Fitting a nanobody to a GNAT family N-acetyltransferase

This site on a GNAT family N-acetyltransferase from Actinomycetes posed a problem of mixed chemistry. Its helices exposed alanines and leucines among arginines, with acidic loops nearby, so a binder had to cover nonpolar surface while accommodating charges of both signs.

The target sequence: MSAPTVTRLVEADWRAFAALRLRALDDTLGTEDRQYREELAFTASQWRRRLRAHTQFALLDGEDLVGLIGAQRQTVETVYLYSLWLEPQVRGRGLGHDLVSAAVDWACTQGARVVTLRVESGNAAARGIYRRLGFDVVAGEPATDDAAHESAPREITMSRSLG

The starting nanobody: QVQLQESGGGLVQAGGSLRLSCATSTHNIRIHTAAWFRQAPGKEREFVAVLKWKSGSADYANSVKNRFTISRDNAKNTVYLQMNSLKPEDTAVYYCAAIVLEFNGGTSQQLMNWGQGTQVTVSS

Modelled complex:
């Protein structure tokens, strides 16, 4: 079988994107989550609009889409990455690295100088992928204290300079 | 492409019951998730219930919890919505939707189009 590859989704892929995005939301947030239920109700037009407005990369394993990452230009210099997700059965194989790399490469082609993202402090797997790809915790990012022994789940900002 | 067909709607008095069905057009698919939505005149489409096919787990909008039950028949690739203790507020067109895996056509997953819908009218 061929190795998994990363592909950029286009508007015509809206059905596959919707299915993949909804599985990611269900896996991370659950079917009781308001965002899951709202997106489950999206029409074809709404899904197509999402793909026109945001850049999405998917991981293709054979004919199956098994991973996703979104990218959005926030300013002329900054691209924001969000919603990195892999099917549980394909985790631990370095494939998240491939998704993030593709999004960073895209940001470079767009002339961005910085790529940013937010990640839950307790998501060691994602933070490890980002760290290996040259992302660092943003200096001055408030943590309740630098010893995270008492904190509730919280998001932190990481960034990478493309210079 | 898989098609969905709802049936079982109609007119019922408040307090009554109806059972909706949503059948698929083919058996060469695997359903991952099935759902029901509804839309009353002048309102946006509203989530009603969702069922994860493999586990059988279900979840419901608060407005229908304990009155409606989503279920499935694996042999028929059919999803159902049992609606009990119906209220006039439940009057709407009910639509089914599903996330499926198709083996033909090269796409591993799709969100099916909404079906045509079936009218449920609850009179006082």
């Amino acid at each position: 079988m061929s190795a998994p590859t990363v592909t950029r989704l286009v508007e015509a892929d809206w059905r596959a994107f919707a299915a993949l995005r909804l599985r990611a939301l269900d896996d991370t947030l659950g079917t009781e989550d308001r965002q899951y239920r709202e997106e489950l109700a999206f029409t074809a037009s709404q899904w197509r609009r999402r793909l026109r407005a945001h850049t999405q990369f998917a991981l293709l394993d054979g004919e199956d889409l098994v991973g996703l990452i979104g990218a959005q230009r926030q300013t002329v210099e900054t691209v924001y990455l969000y919603s990195l997700w892999l099917e549980p059965q394909v985790r631990g194989r370095g494939l998240g690295h491939d998704l993030v790399s593709a999004a960073v490469d895209w940001a470079c082609t767009q002339g961005a100088r910085v790529v940013t993202l937010r990640v839950e402090s307790g998501n060691a797997a994602a933070r490890g992928i980002y760290r290996r790809l040259g992302f660092d915790v943003v200096a001055g990012e408030p943590a309740t204290d630098d010893a995270a022994h008492e904190s509730a789940p919280r998001e932190i900002t990481m960034s990478r300079s493309l210079g | 492409q898989v098609q969905l067909q709802e049936s079982g709607g109609g007119l019922v008095q408040a307090g009554g019951s109806l059972r909706l069905s949503c059948a698929t057009s083919t058996h060469n698919i695997r359903i991952h998730t099935a759902a029901w939505f509804r839309q009353a005149p002048g309102k946006e489409r509203e989530f009603v219930a969702v069922l994860k096919w493999k586990s059988g787990s279900a979840d419901y909008a608060n407005s229908v919890k304990n009155r409606f039950t989503i279920s499935r028949d694996n042999a028929k690739n059919t999803v159902y919505l049992q609606m009990n203790s119906l209220k006039p507020e439940d009057t709407a067109v009910y639509y089914c939707a599903a996330i499926v895996l198709e083996f033909n056509g090269g796409t591993s997953q799709q969100l099916m189009n909404w079906g045509q819908g079936t009218q449920v009218t609850v009179s006082s």

All structures and binding effects described here were computed, and none was measured. Numbering runs sequentially along each chain rather than following an antibody scheme.

Initially, the nanobody's Ala35, Phe37, Phe47 and Val50 gathered around target Leu40, while its Lys52 formed a salt bridge with target Asp26. Each variant was made from the current lead, the best design up to that point.

1. The first variant combined I99F and Q110Y in CDR3. Binder Ile99 had rested against target Ala19 and Leu22, while Gln110 grazed target Arg15 and Ala19. The pair was predicted to hurt binding. Phe99 kept target Leu22 but exchanged Ala19 for Leu40, and Tyr110 remained peripheral. The ring may have fitted the helix less well than isoleucine, although its effect was not isolated.

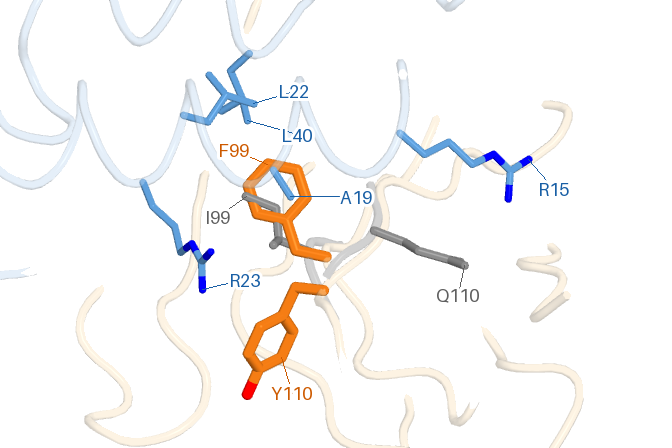
I99F and Q110Y near target Arg15, Ala19, Leu22 and Leu40, with old side chains gray, new ones orange and target residues blue. Each close-up shows one of several predicted models, with close polar atoms joined by dashes; the description keeps to bonds found in a majority of the models.

2. Q110D and M112F changed two CDR3 residues that brushed target Arg15, with Gln110 also near target Ala19. With both in place, predicted binding was far weaker than for the starting design. No reliable pose emerged, so there were no contacts to show which substitution was responsible.

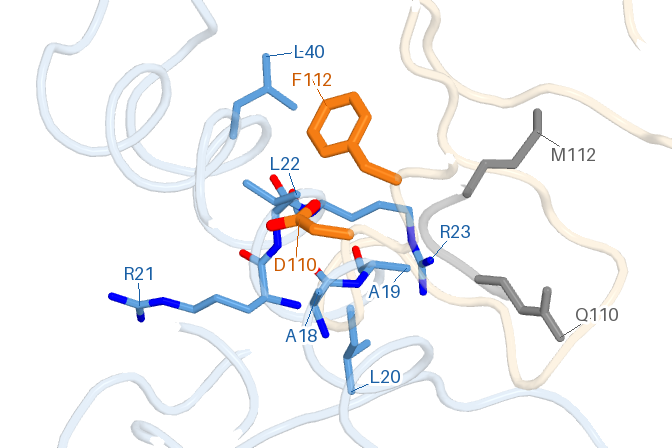
Q110D and M112F, overlaid on the earlier design's pose, near target Ala19, Leu22 and Arg23.

3. S108L and L111W enlarged binder Ser108, at the fringe of target Glu63 and Asp64, and binder Leu111, which skimmed target Arg15 and Ala19. Together they greatly weakened the modeled interaction. The nanobody could not be placed with confidence. Crowding by the indole was one possible cause, but only a conjecture.

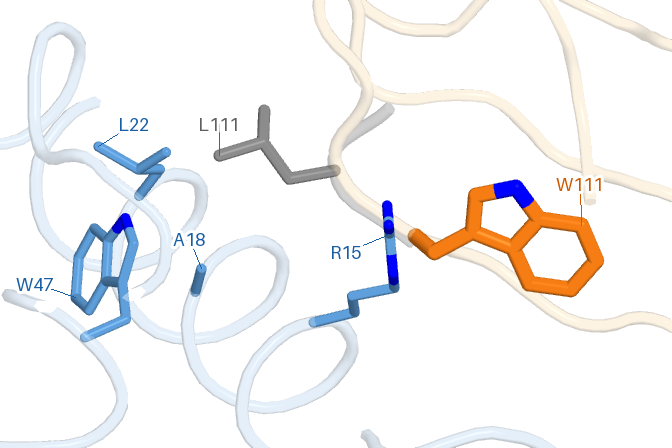
L111W, overlaid on the earlier design's pose, near target Arg15, Ala18, Leu22 and Trp47.

4. Next came N104R and N113D in CDR3. Binder Asn104 had no persistent target contact, whereas Asn113 hydrogen-bonded to target Arg15. The pair helped predicted binding, and this variant became the current lead. Asp113 formed a salt bridge with that arginine, and binder Gln110 gained a backbone hydrogen bond to target Asp64. Charge pairing seemed the likelier explanation, since Arg104 still found no steady partner, but the two substitutions were not tested separately.

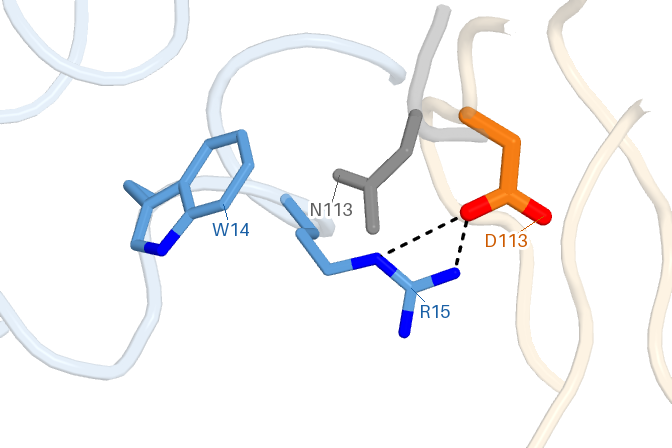
N113D beside target Trp14 and Arg15.

5. D59N and L111I altered CDR2 and CDR3. Binder Asp59 had hydrogen-bonded to target Thr31 while lying against the similarly charged Glu32, and binder Leu111 now rested on target Arg15 and Ala16. With these substitutions, computed binding was about the same as for the current lead, which was retained. Asn59 added a hydrogen bond to target Arg37, as did the backbone of binder Tyr60. However, Ile111 lost target Ala16 and binder His32 left target Arg23, so gains and losses may have canceled.

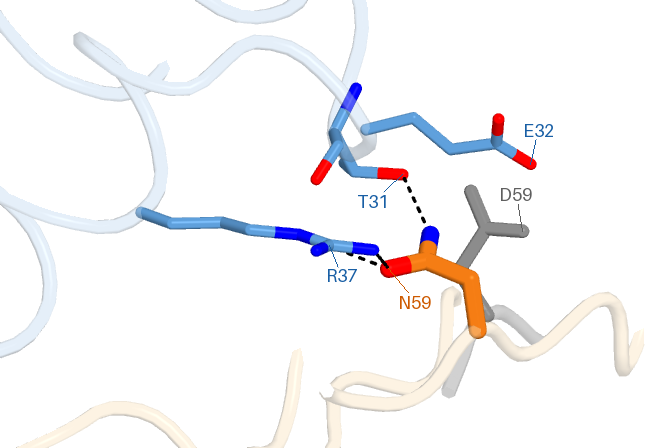
D59N beside target Thr31, Glu32 and Arg37.

6. L111F and D113K replaced the binder leucine lying on target Arg15 and Ala16 and the aspartate paired with that arginine. The combination severely weakened the predicted interaction and left no trustworthy pose. Lysine would have put a positive charge beside target Arg15, making repulsion a reasonable inference, though the bulkier Phe111 could also have contributed.

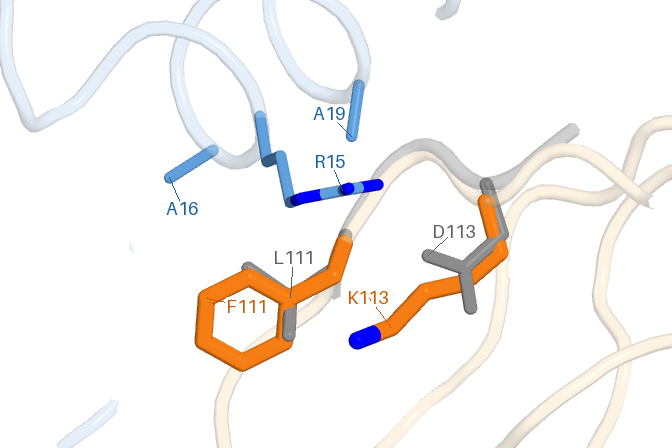
L111F and D113K near target Arg15, Ala16 and Ala19.

7. L111F was then paired with D59L. The binder leucine had contacted target Arg15 and Ala16, and the aspartate target Thr31 and Glu32. This variant hurt modeled binding badly. Leu59 still touched target Glu32 but could not hydrogen-bond to Thr31, and Phe111 lost target Ala16. A nonpolar side chain probably suited that polar loop poorly, and the ring may have been awkward against the helix.

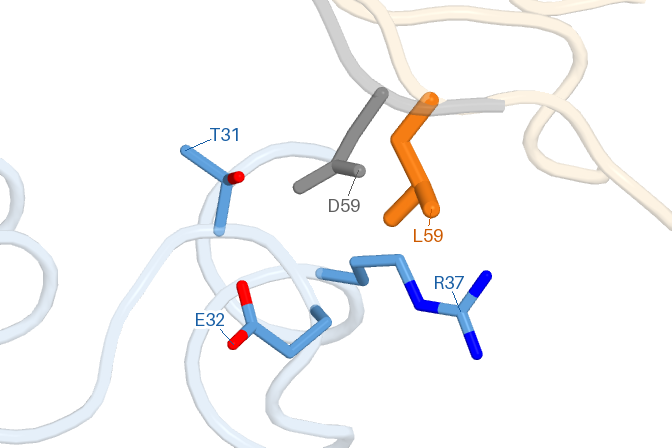
D59L beside target Thr31, Glu32 and Arg37.

8. I29V shortened a CDR1 residue with no consistent target contact, while D59T replaced the binder aspartate beside target Thr31 and Glu32. With both present, predicted binding was stronger, and the variant became the current lead. Thr59 hydrogen-bonded to target Thr31 and Arg37 while still touching Glu32, and the backbone of binder Tyr60 also bonded to that arginine. A small, neutral hydroxyl group plausibly suited this patch, although an indirect contribution from Val29 could not be excluded.

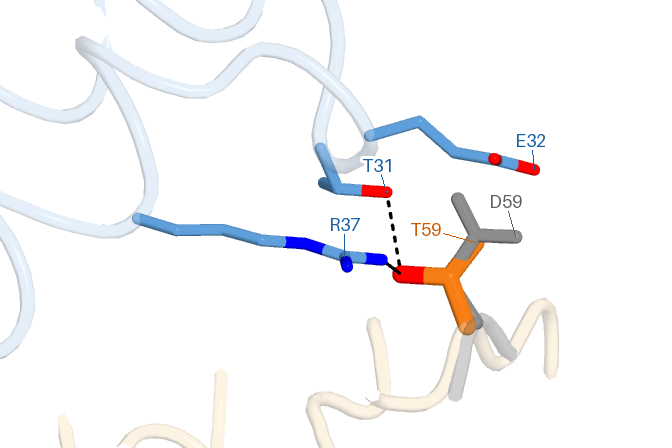
D59T beside target Thr31, Glu32 and Arg37.

9. A35L in CDR1 and V50L in CDR2 enlarged two residues that met target Leu40, with Val50 also touching target Thr31. They sharply weakened the computed interaction, and the pose shifted. Leu50 traded target Leu40 for Tyr36, and binder Thr59 lost target Glu32 and Arg37. The added bulk probably displaced the nanobody, and a new main-chain hydrogen bond between its Leu111 and target Arg15 did not compensate.

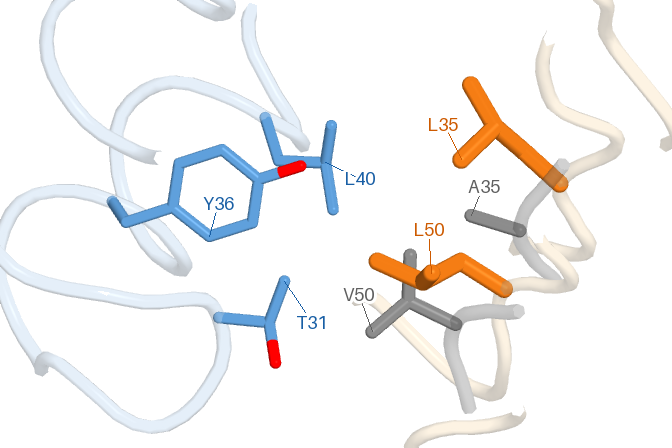
A35L and V50L near target Thr31, Tyr36 and Leu40.

10. I99V and Q110I returned to CDR3. In the current lead, Ile99 contacted target Ala19, and Gln110 lay against target Arg23 and hydrogen-bonded to it. The pair was predicted to hurt binding greatly. Val99 kept its contact, but Ile110 left the arginine for target Ala19, and binder Ala35 lost target Leu40. Giving up the arginine may have been costly, as may shortening the side chain at 99.

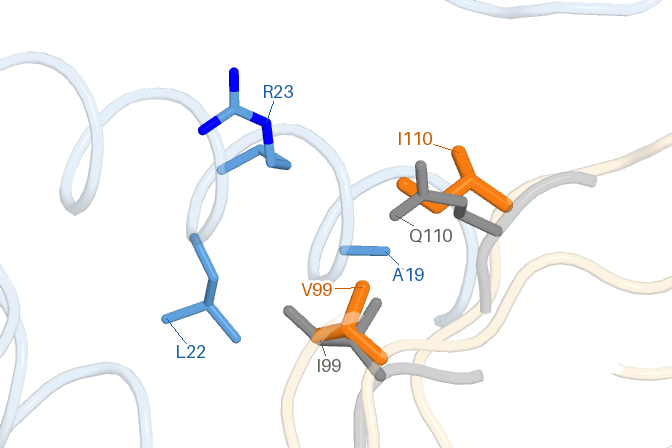
I99V and Q110I near target Ala19, Leu22 and Arg23.

11. Q109L and Q110W replaced adjacent binder glutamines, the first grazing target Ala16 and Glu63, the second engaging target Arg23. With these in place, expected binding roughly matched that of the current lead, which stayed. Leu109 remained marginal, while Trp110 lay against target Arg23 and hydrogen-bonded to Asp64. An indole can pack well against arginine, so the new contacts may have offset the glutamine's lost hydrogen bond.

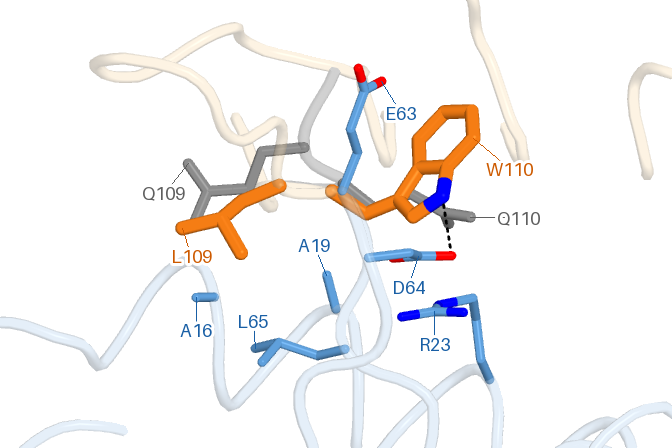
Q109L and Q110W near target Arg23, Glu63, Asp64 and Leu65.

12. Q110W was next combined with M112F. Binder Gln110 had engaged target Arg23, while Met112 touched target Ala18 and Leu22 and bonded through its backbone to Arg15. Together the substitutions strengthened the predicted interaction and were carried into the current lead. Phe112 kept a main-chain hydrogen bond and extended its reach to target Ala19 and Leu40. Trp110 covered target Arg23 and made a backbone hydrogen bond to Asp64. Broader nonpolar coverage by the two rings probably outweighed losses elsewhere, including the contacts of binder Ala35 and Phe47 with target Leu40.

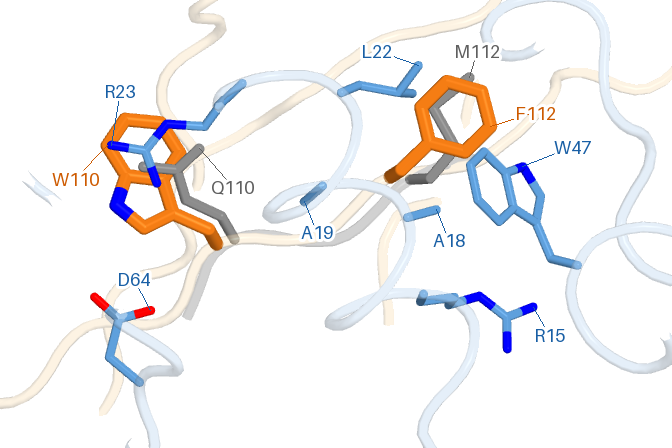
Q110W and M112F near target Arg15, Ala18, Ala19, Leu22, Arg23 and Asp64.

13. T33S and V50Y followed. Binder Thr33, in CDR1, had only brushed target Tyr36, while Val50 sat against target Thr31 and Leu40. The pair hurt computed binding. Tyr50 kept both neighbors and added packing and a hydrogen bond with target Tyr36, but binder Lys52 lost target Thr31 and binder Ile99 lost target Ala19. Ser33 made no lasting contact. Accommodating the large ring may have loosened the fit elsewhere.

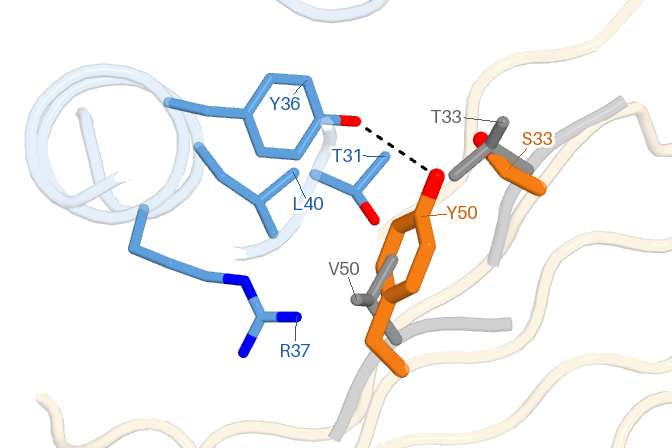
T33S and V50Y near target Thr31, Tyr36, Arg37 and Leu40.

14. F112M and D113Y removed the binder ring spanning target Ala18, Ala19, Leu22 and Leu40, along with the carboxylate paired with target Arg15. With both changes, modeled binding was about the same, and the current lead was kept. Met112 covered less of the target but added a backbone hydrogen bond to Arg15, against which Tyr113 packed. Binder Ala35 and Phe47 regained target Leu40. This redistribution suggested that other contacts could stand in for the ring and the salt bridge.

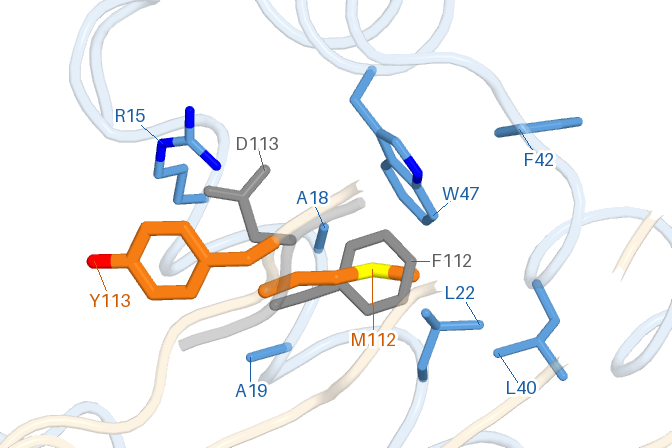
F112M and D113Y near target Arg15, Ala18, Leu22 and Leu40.

15. T59D and Q109K replaced binder Thr59, hydrogen-bonded to target Thr31 and Arg37, and binder Gln109, now bonded to the backbone of target Glu63. They left the predicted interaction essentially unchanged and were not adopted. Those hydrogen bonds disappeared, and Asp59 again sat near the like charge of target Glu32. The contacts did not explain this tolerance, though Lys109 may have felt some attraction to target Glu63 and Asp64.

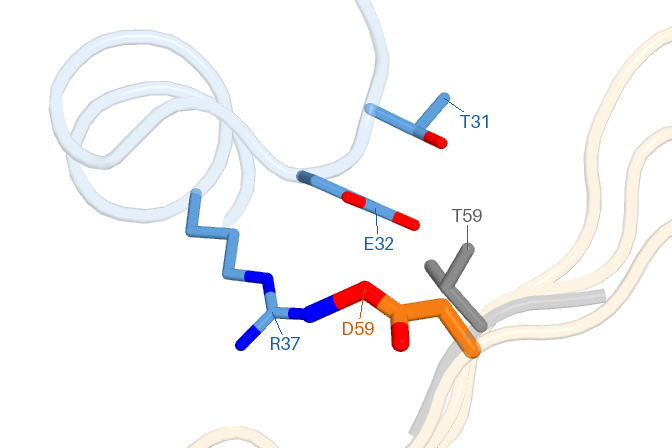
T59D beside target Thr31, Glu32 and Arg37.

16. T107F and F112I changed binder Thr107, at the edge of target Glu63, and the binder ring covering target Ala18, Ala19, Leu22 and Leu40. The pair was predicted to hurt binding. Phe107 settled against the glutamate, but Ile112 engaged only target Arg15, and binder Trp110 lost its backbone bond to target Asp64. A short, beta-branched side chain probably could not reach the nonpolar patch accessible to phenylalanine or methionine.

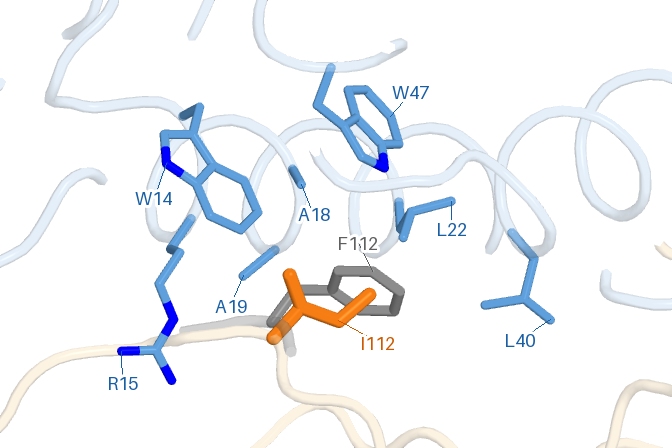
F112I near target Arg15, Ala18, Ala19, Leu22 and Leu40.

The best design overall was variant 12, carrying I29V, D59T, N104R, Q110W, M112F and N113D. Its predicted binding was far better than that of the starting nanobody, and its interface was modeled with confidence.

Its sequence: QVQLQESGGGLVQAGGSLRLSCATSTHNVRIHTAAWFRQAPGKEREFVAVLKWKSGSATYANSVKNRFTISRDNAKNTVYLQMNSLKPEDTAVYYCAAIVLEFRGGTSQWLFDWGQGTQVTVSS

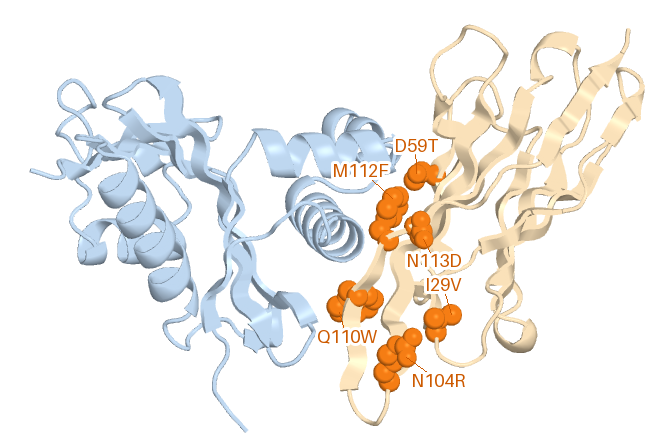
The final complex, with the target pale blue, the binder pale orange and side chains that differ from the start as orange spheres.

The predictions favored a binder whose CDR3 covered the target helix from Arg15 to Arg23. On the binder, that meant isoleucine at 99, leucine at 111, a residue at 110 that could lie along target Arg23, such as tryptophan or glutamine, and phenylalanine or methionine at 112 to reach target Ala18 and Leu22. Aspartate at 113 complemented target Arg15, and threonine at 59 suited target Thr31 and Arg37, although neither appeared indispensable. Binder Phe37 and Val50 held target Leu40, binder Lys52 paired with target Asp26, and binder Trp114 covered target Ala41 and Phe42.

The models disfavored variants with extra bulk at binder positions 35 and 50, aromatic rings at 99 or 111, valine at 99, leucine at 59, aspartate or isoleucine at 110, isoleucine at 112, or lysine at 113. Because every substitution came with a partner, each of these preferences remained an inference.